The target is a HEAT-like repeat family protein from Lysobacter antibioticus.

Target sequence: MGPFRDGWTKQDVEAAIARGLPEELLYVPIVIGMDPPDCGWAEAICLSLAGHPDFNVRGNAVLGLGHLARTCRRLDLVAAVPAIAAALRDDNAHVRGQADNAADDLLHYLGVRVPGHVP

Starting binder sequence: MSDLEELEELIKELKKYGKNPSEEIKKRVRKAIKKLRRVFGDEAEEVLKDIEKSIEFASAGFPPYSEESEIYFSIVHSELLPGIERLLERKRR

This is the structural model for those sequences.
């Protein structure tokens, strides 16, 4: 079920990003959010993917920001908060659900309320 | 209602749902995972580290009755919920 289940390196992730295939990209934020080898690197990737045209990719990118709130205990809030707030208004229900999830994590782990979040 | 009480109610609600995960079910599963971490702290990882990634891999937006939907349902009901219940039983002692 998807790539990256049984181990991955930063190089594996960067290769998947270079290939640009949504069916691979949608898994990237999940794994790098849960186990970031480098918090800045992981956050930059999630922020980049949060604008992706594929709803699975962008929704999971927003989920990844929520994971990083837990696993890194910090984010670039100037970038992350607007990204999650926009995702809360996304036309796609999966993206809105992932944004709600991420907003919960920002509130709990960072003490930050995302505009539009109903806790 | 306390986080423990909310977790117990979420578990009871999730047991009622059928084989077709919906956005509503996904939301309740996400809340259960968060409440598990709030109640049990690091102990929650005994349950989650083996299965949370699999749940999230299977939870992408897909139509009901897909293979991913069946995998999601199976993981939730056969692994996540029993794992949570085992932690709850230990806490009651």
């Amino acid at each position: 079920m998807g790539p990256f289940r049984d181990g991955w390196t930063k190089q594996d992730v960067e290769a998947a990003i270079a290939r640009g295939l949504p069916e691979e990209l949608l898994y990237v934020p999940i794994v790098i959010g849960m186990d970031p080898p480098d918090c800045g690197w992981a956050e930059a990737i999630c922020l980049s993917l949060a604008g992706h045209p594929d709803f699975n990719v962008r929704g999971n990118a927003v989920l990844g920001l929520g994971h990083l709130a837990r696993t890194c205990r910090r984010l670039d809030l100037v970038a992350a908060v607007p990204a999650i707030a926009a995702a809360l208004r996304d036309d796609n229900a999966h993206v809105r659900g992932q944004a709600d999830n991420a907003a919960d994590d920002l509130l709990h782990y960072l003490g930050v309320r995302v505009p539009g979040h109903v806790p | 209602m306390s986080d423990l009480e909310e977790l117990e109610e979420l578990i009871k609600e999730l047991k009622k749902y059928g084989k077709n995960p919906s956005e509503e079910i996904k939301k309740r599963v996400r809340k259960a995972i968060k409440k598990l971490r709030r109640v049990f702290g690091d102990e929650a990882e005994e349950v989650l580290k083996d299965i949370e990634k699999s749940i999230e891999f299977a939870s992408a937006g897909f139509p009901p009755y897909s293979e991913e939907s069946e995998i999601y349902f199976s993981i939730v009901h056969s692994e996540l919920l029993p794992g949570i219940e085992r932690l709850l039983e230990r806490k009651r002692r």

All structures and binding outcomes described here are computed predictions, not measurements.

## Trial 1: Lys27Arg + Arg30His + Glu56Asn

Binder Lys27 grazes target Asp100, Arg30 rests against target Asn101, and Glu56 lies against target Ile30, Met34 and Leu63 while hydrogen bonding to His67. What happens when all three change?

Prediction: Binding is predicted to improve, and this becomes the parent sequence. His30 hydrogen bonds to target Asp100 and Asp104, and binder Lys31 gains salt bridges to both. Asn56 keeps the His67 bond but leaves Met34, while Arg27 stays marginal. Engaging the acidic pair may explain the gain, though no single mutation can be credited.

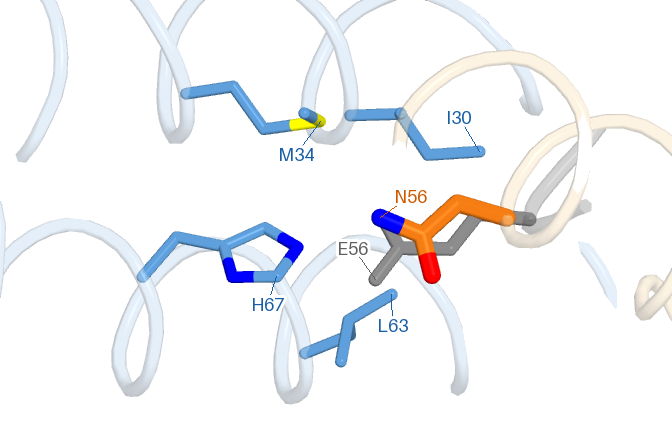
Glu56Asn beside target Ile30, Met34, Leu63 and His67, with the old side chain gray, the new one orange and target residues blue. Each close-up shows one of several predicted models, with close polar atoms joined by dashes; the text counts only contacts that most of the models share.

## Trial 2: Glu23Met + Arg37Ile + Phe57Trp

Binder Glu23 touches target Ala93 and His94, Arg37 meets target Arg70, and Phe57 nestles among target Met1, Gly2, Tyr27, Ile30 and Val31. How do two nonpolar replacements and a larger ring fare?

Prediction: Predicted affinity decreases sharply. The binder shifts, and Trp57 leaves Ile30 and Val31, bonding to the backbone of target Pro3. Met23 only brushes His94, while Ile37 still meets Arg70. Lost nonpolar packing may contribute, but the mutations are not separated here.

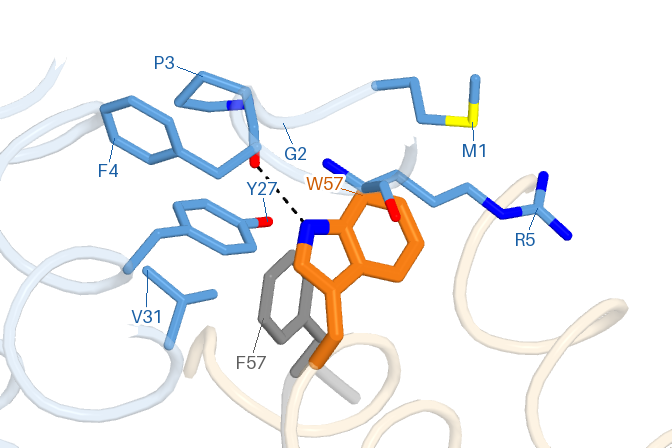
Phe57Trp with target Met1 through Arg5, Tyr27 and Val31.

## Trial 3: Lys31Ser

Lys31, in binder helix 2, forms salt bridges with target Asp100 and Asp104. What does a small polar residue do here?

Prediction: Predicted binding is much weaker. Ser31 merely grazes target Asn101, and probably lacks both the reach and the charge to hold the aspartates.

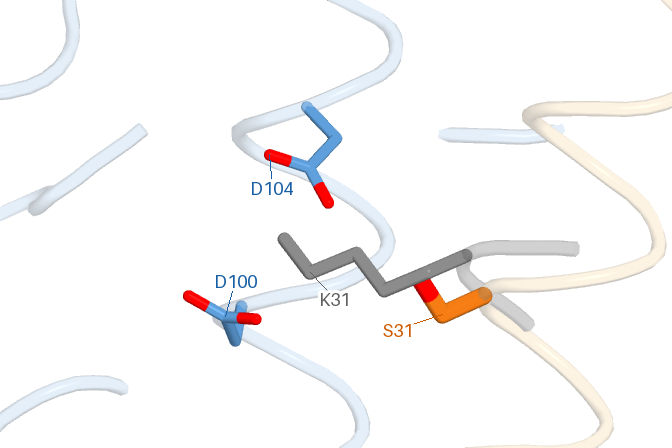
Lys31Ser with target Asp100 and Asp104.

## Trial 4: Lys31Asn

What if the same binder lysine, paired with target Asp100 and Asp104, becomes an amide?

Prediction: This too is computed to be strongly unfavorable. No reliable bound arrangement emerges, so new contacts cannot be described, but both neutral replacements suggest that the positive charge matters.

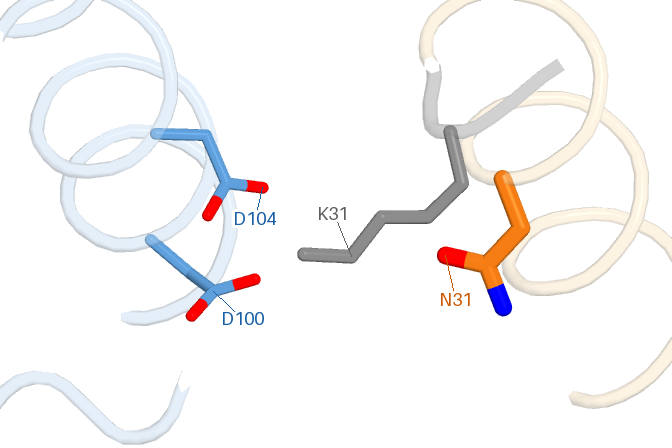
Lys31Asn with target Asp100 and Asp104.

## Trial 5: Gly61Gln

Gly61, in a binder loop, hydrogen bonds through its backbone to target Asn56. What follows from giving it a side chain?

Prediction: Predicted affinity increases, and Gly61Gln joins the parent sequence. Gln61 lies against target Leu26 and hydrogen bonds to Tyr27. Neighboring binder Ala60 gains contact with that tyrosine and a backbone bond to target Asn60, so the loop appears to settle more fully onto the target.

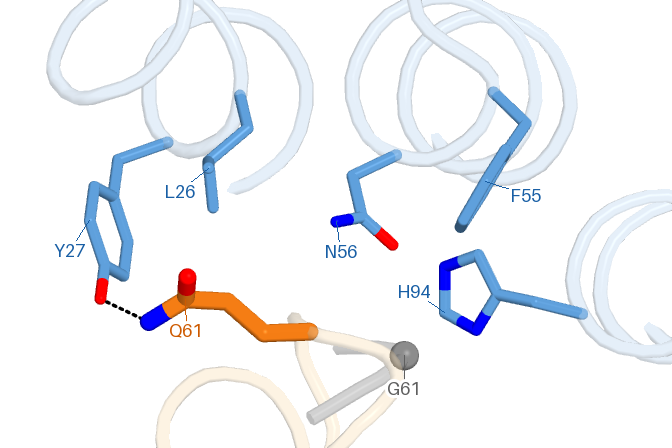
Gly61Gln among target Leu26, Tyr27, Phe55, Asn56 and His94.

## Trial 6: Lys34Leu

Lys34, in binder helix 2, hydrogen bonds to target Asn101, touches Asp104 and forms a salt bridge with Asp105. How does leucine compare?

Prediction: Predicted binding is about the same, and the parent sequence stays. Leu34 contacts target Asp104, His108 and Tyr109, while binder His30 picks up bonds to Asp105 and the Asn101 backbone. These may offset the lost lysine interactions.

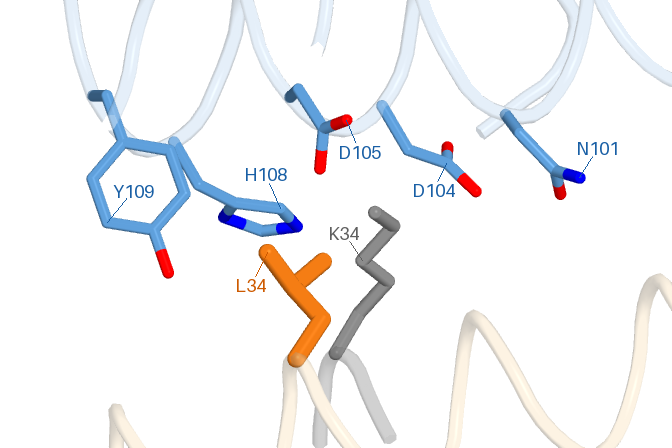
Lys34Leu with target Asn101, Asp104, Asp105, His108 and Tyr109.

## Trial 7: Arg38Lys

One turn along the helix, binder Arg38 rests on target His108 and hydrogen bonds to it. Are the two positive residues interchangeable here?

Prediction: The variant is predicted to bind much worse. Lys38 touches His108 without the hydrogen bond, and binder Lys31 loses both salt bridges. Despite some new contacts, rearrangement along the helix may account for the cost.

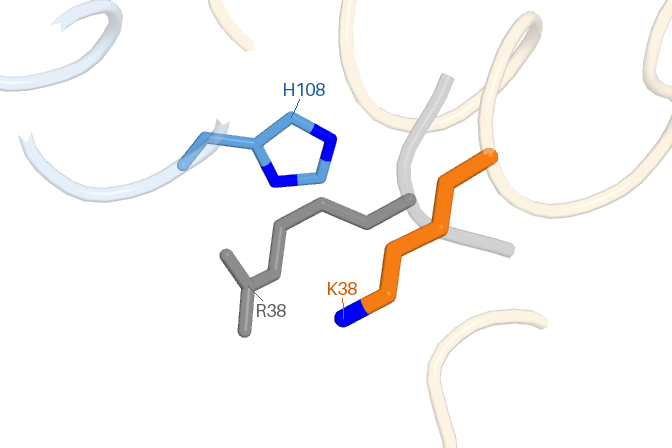
Arg38Lys beside target His108.

## Trial 8: Glu23Asp + Lys34Leu + Arg38Lys

Binder Glu23 now only skims target Ala93 and His94, Lys34 engages target Asn101, Asp104 and Asp105, and Arg38 bonds to target His108. What if a shorter acid accompanies the previous two mutations?

Prediction: Predicted affinity is essentially unchanged, and none is carried forward. Asp23 hydrogen bonds to His94, Leu34 meets Asp104 and His108, and Lys38 scarcely reaches His108. The cost of Arg38Lys apparently depends on context, perhaps because Leu34 takes over the histidine contact.

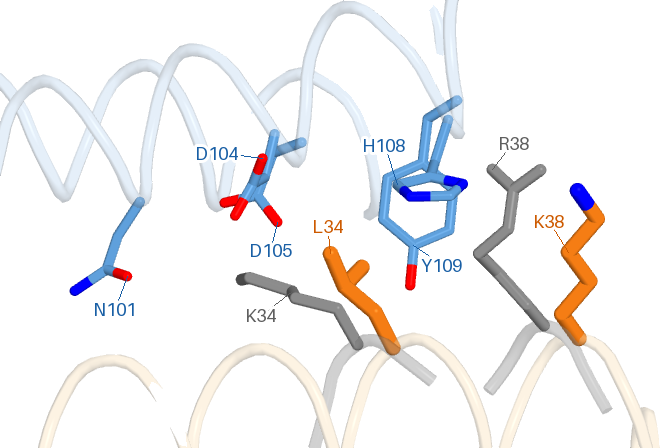
Lys34Leu + Arg38Lys with target Asn101, Asp104, Asp105, His108 and Tyr109.

## Trial 9: Lys34His + Arg38Ser + Phe57Tyr

Binder Lys34 pairs with target Asp105, Arg38 bonds to target His108, and Phe57 contacts target Met1, Arg5, Tyr27, Ile30 and Val31. What comes of removing two charges and adding a ring hydroxyl?

Prediction: The combination is predicted to impair binding greatly. His34 hydrogen bonds to Asp105 without a salt bridge, and Ser38 hardly reaches His108. Tyr57 bonds to the backbone of target Gly2 and Pro3 but leaves Met1 and Ile30. Any of these losses could contribute.

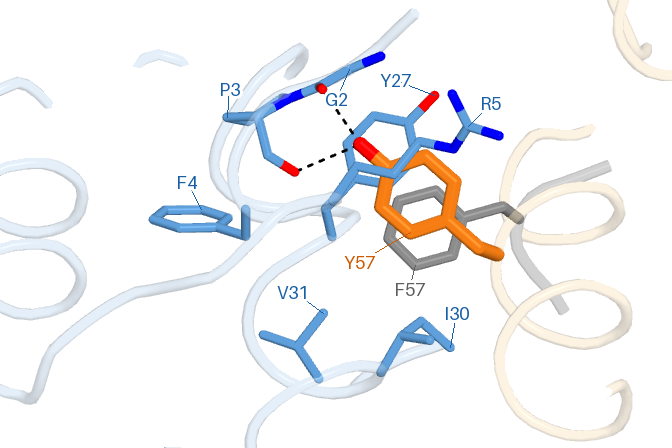
Phe57Tyr with target Gly2 through Arg5, Tyr27, Ile30 and Val31.

## Trial 10: Glu23Asp

Binder Glu23 makes only glancing contact with target Ala93 and His94. What does shortening it do alone?

Prediction: Predicted binding is far weaker. Asp23 grazes Ala93 without the His94 bond seen in trial 8, and binder Glu52 loses its salt bridge to target Arg70. That distant loss may matter, since the local contacts explain little.

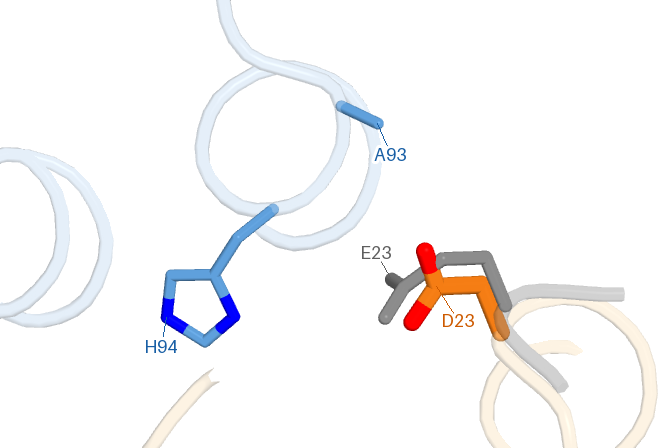
Glu23Asp near target Ala93 and His94.

## Trial 11: His77Gln

His77, in binder helix 5, has no lasting contact with the target. How does glutamine fare in its place?

Prediction: The mutation is computed to be highly unfavorable. Gln77 also makes no lasting contact, yet binder Lys31 loses both salt bridges and Lys34 loses its bond to target Asn101. The effect is presumably indirect, by a route the contacts do not reveal.

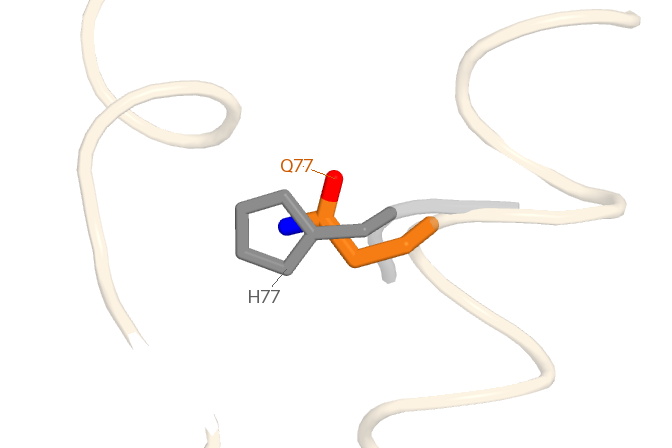
His77Gln, with no target residue close enough to draw.

## Trial 12: Phe57Met

Phe57, in binder helix 4, sits among target Met1, Arg5, Tyr27, Ile30 and Val31. What happens when a flexible nonpolar chain replaces the ring?

Prediction: Predicted affinity holds roughly level, and the parent sequence keeps phenylalanine. Met57 retains Met1, Tyr27 and Ile30, while binder Glu68 gains a bond to Tyr27. Nonpolar packing may matter more than aromaticity, since the tryptophan and tyrosine variants both lose Ile30, albeit alongside other mutations.

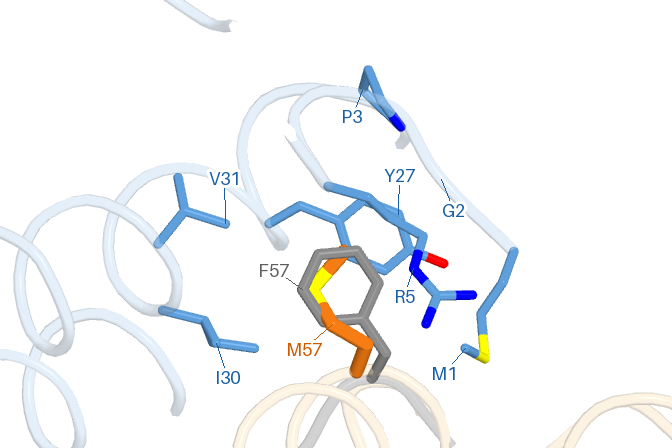
Phe57Met with target residues including Met1, Arg5, Tyr27, Ile30 and Val31.

## Trial 13: Arg37Ile

Arg37, in binder helix 2, lies against target Arg70, bringing two positive charges together. What is the effect of removing one?

Prediction: Predicted affinity decreases steeply. Ile37 still touches Arg70, but binder Lys34 and Arg38 lose their hydrogen bonds to target Asn101 and His108. Arginine may help position the helix despite the like charges.

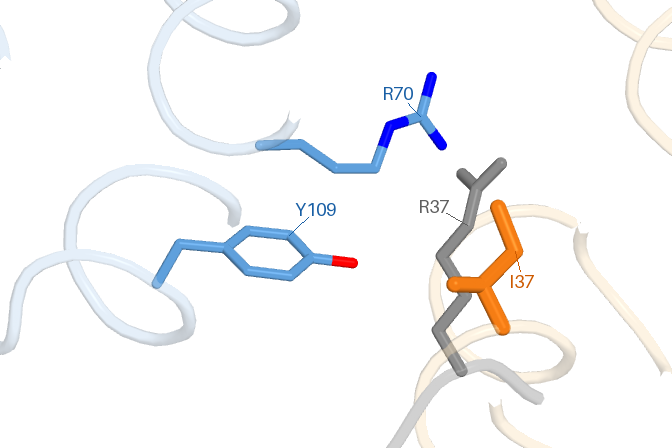
Arg37Ile with target Arg70 and Tyr109.

## Trial 14: Ala60Leu

In the binder loop, Ala60 touches target Tyr27 and bonds through its backbone to target Asn60. What does extra bulk do?

Prediction: This design is predicted to bind far worse. Leu60 meets target Leu26 and Asn56 instead, and binder Gln61 moves from target Leu26 and Tyr27 to Phe55, Asn56 and His94. Leucine probably cannot fit where alanine sits and displaces the loop.

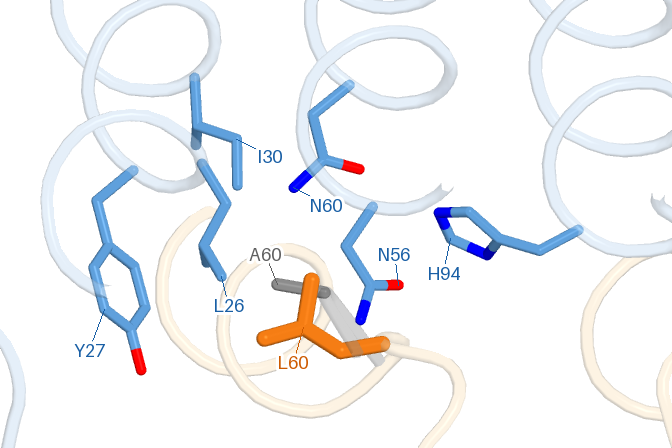
Ala60Leu among target Leu26, Tyr27, Ile30, Asn56, Asn60 and His94.

## Trial 15: Lys31Arg + Asn56Thr + Glu68Val

Binder Lys31 bridges target Asp100 and Asp104, binder Asn56 touches target Ile30 and bonds to His67, and binder Glu68 skims target Met1 and Tyr27. How do the three replacements fare together?

Prediction: They are computed to be very unfavorable. Arg31 keeps both bridges, Thr56 contacts target Ile30 and Met34 without the His67 bond, and Val68 has no stable partner. Binder Gln61 also loses its Tyr27 bond. The missing hydrogen bonds are plausible causes, though no mutation is isolated.

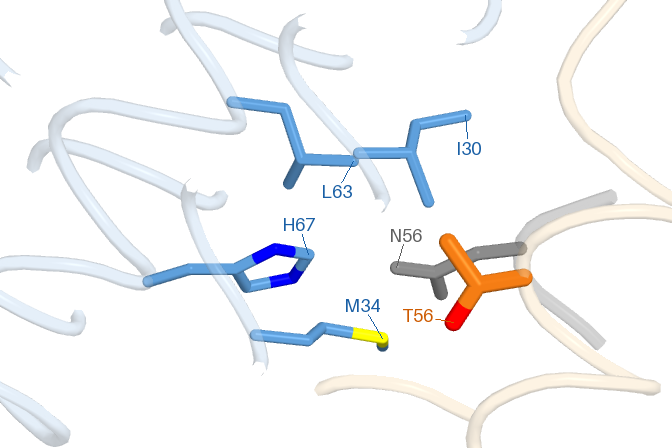
Asn56Thr with target Ile30, Met34, Leu63 and His67.

## Trial 16: Arg37His

What if binder Arg37, lying against target Arg70, becomes a polar and mostly neutral ring?

Prediction: Predicted binding is much weaker. His37 only brushes target Arg70 and Tyr109, and binder Ile71 loses target Met1. Together with Arg37Ile, this suggests that arginine's reach outweighs any charge repulsion.

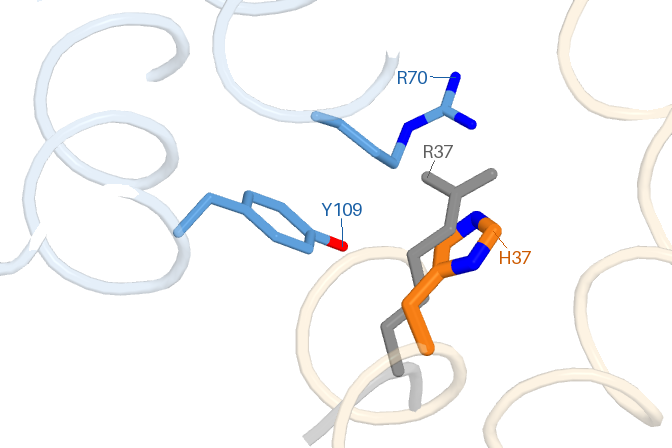
Arg37His with target Arg70 and Tyr109.

## Trial 17: Glu23Arg + Lys34Arg + Ala60Glu

Binder Glu23 skims target Ala93 and His94, Lys34 engages target Asn101, Asp104 and Asp105, and Ala60 meets target Tyr27 and Asn60. What results from reversing one charge, enlarging another and adding a third?

Prediction: The set is predicted to impair binding severely. The binder cannot be placed reliably, so contacts offer no explanation. Crowding at position 60, as suspected for leucine, is one possibility.

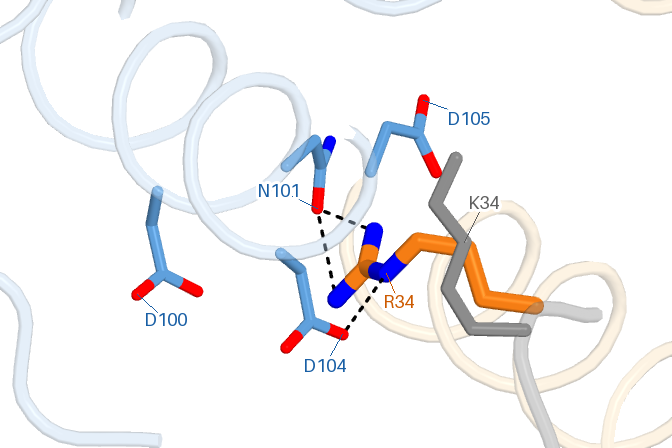
Lys34Arg with target Asp100, Asn101, Asp104 and Asp105.

## Trial 18: Phe62Tyr

Binder loop residue Phe62 rests against target Phe55 and His94, with a backbone bond to target Asn56. What does one added hydroxyl do?

Prediction: Predicted affinity decreases. Tyr62 contacts target Glu23 and Leu26 instead, and binder Gln61 loses its bond to target Tyr27. The hydroxyl may be poorly accommodated at the original aromatic site.

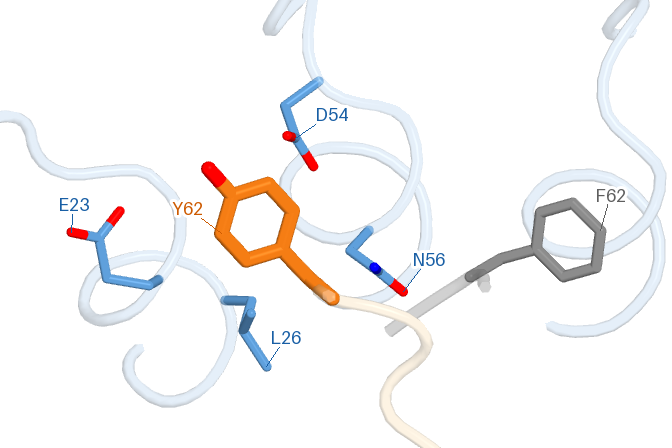
Phe62Tyr, with the old binder laid onto the new pose, near target Glu23, Leu26, Asp54 and Asn56.

## Trial 19: Lys34Arg + Arg37Ser + Ile71Ser

Binder Lys34 engages target Asn101, Asp104 and Asp105, Arg37 meets target Arg70, and Ile71 in helix 5 touches target Met1. How do an arginine and two serines compare?

Prediction: The variant is predicted to bind much worse. Arg34 keeps the Asp105 bridge and touches target Tyr109, but approaches the positive Arg70. Ser37 only grazes Tyr109, and Ser71 loses Met1. Replacing Arg37 is a likely contributor, given the single mutations there.

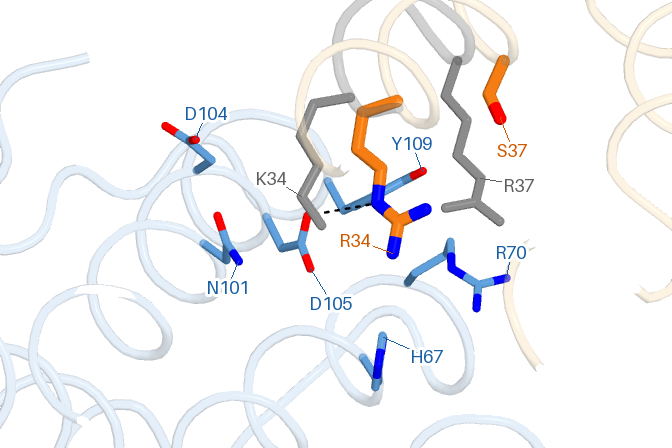
Lys34Arg + Arg37Ser with target His67, Arg70, Asn101, Asp104, Asp105 and Tyr109.

## The resulting design

The best design carries Lys27Arg + Arg30His + Glu56Asn + Gly61Gln. It is predicted to bind better than the start, with a confidently modelled interface.

Final binder sequence: MSDLEELEELIKELKKYGKNPSEEIKRRVHKAIKKLRRVFGDEAEEVLKDIEKSINFASAQFPPYSEESEIYFSIVHSELLPGIERLLERKRR

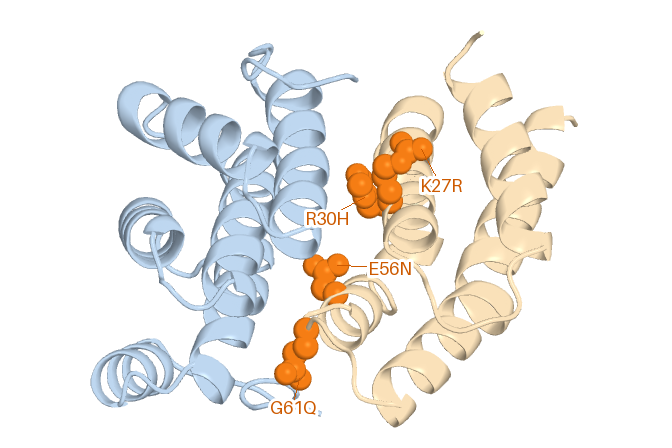
The final complex, with the target pale blue, the binder pale orange and side chains that differ from the start as orange spheres.

## What this target wants

Along binder helix 2, the predictions favor long, positive side chains: Lys31 for target Asp100 and Asp104, Arg38 for target His108, and Arg37 even beside target Arg70. Binder His30 adds hydrogen bonding to the acidic patch, while position 34 accepts lysine or leucine.

In helix 4, they favor phenylalanine or methionine at position 57, against target Met1, Tyr27 and Ile30, and probably a hydrogen bond from position 56 to target His67. In the binder loop, they favor a small Ala60, Gln61 reaching target Leu26 and Tyr27, and Phe62 against target Phe55 and His94.

The predictions argue against small neutral residues at binder position 31, shorter ones at 37, bulk at 60 and a ring hydroxyl at 62. Even mild-looking mutations call for care: Glu23Asp, Arg38Lys and His77Gln each sharply weaken predicted binding alone, although the first two are tolerated together with Lys34Leu.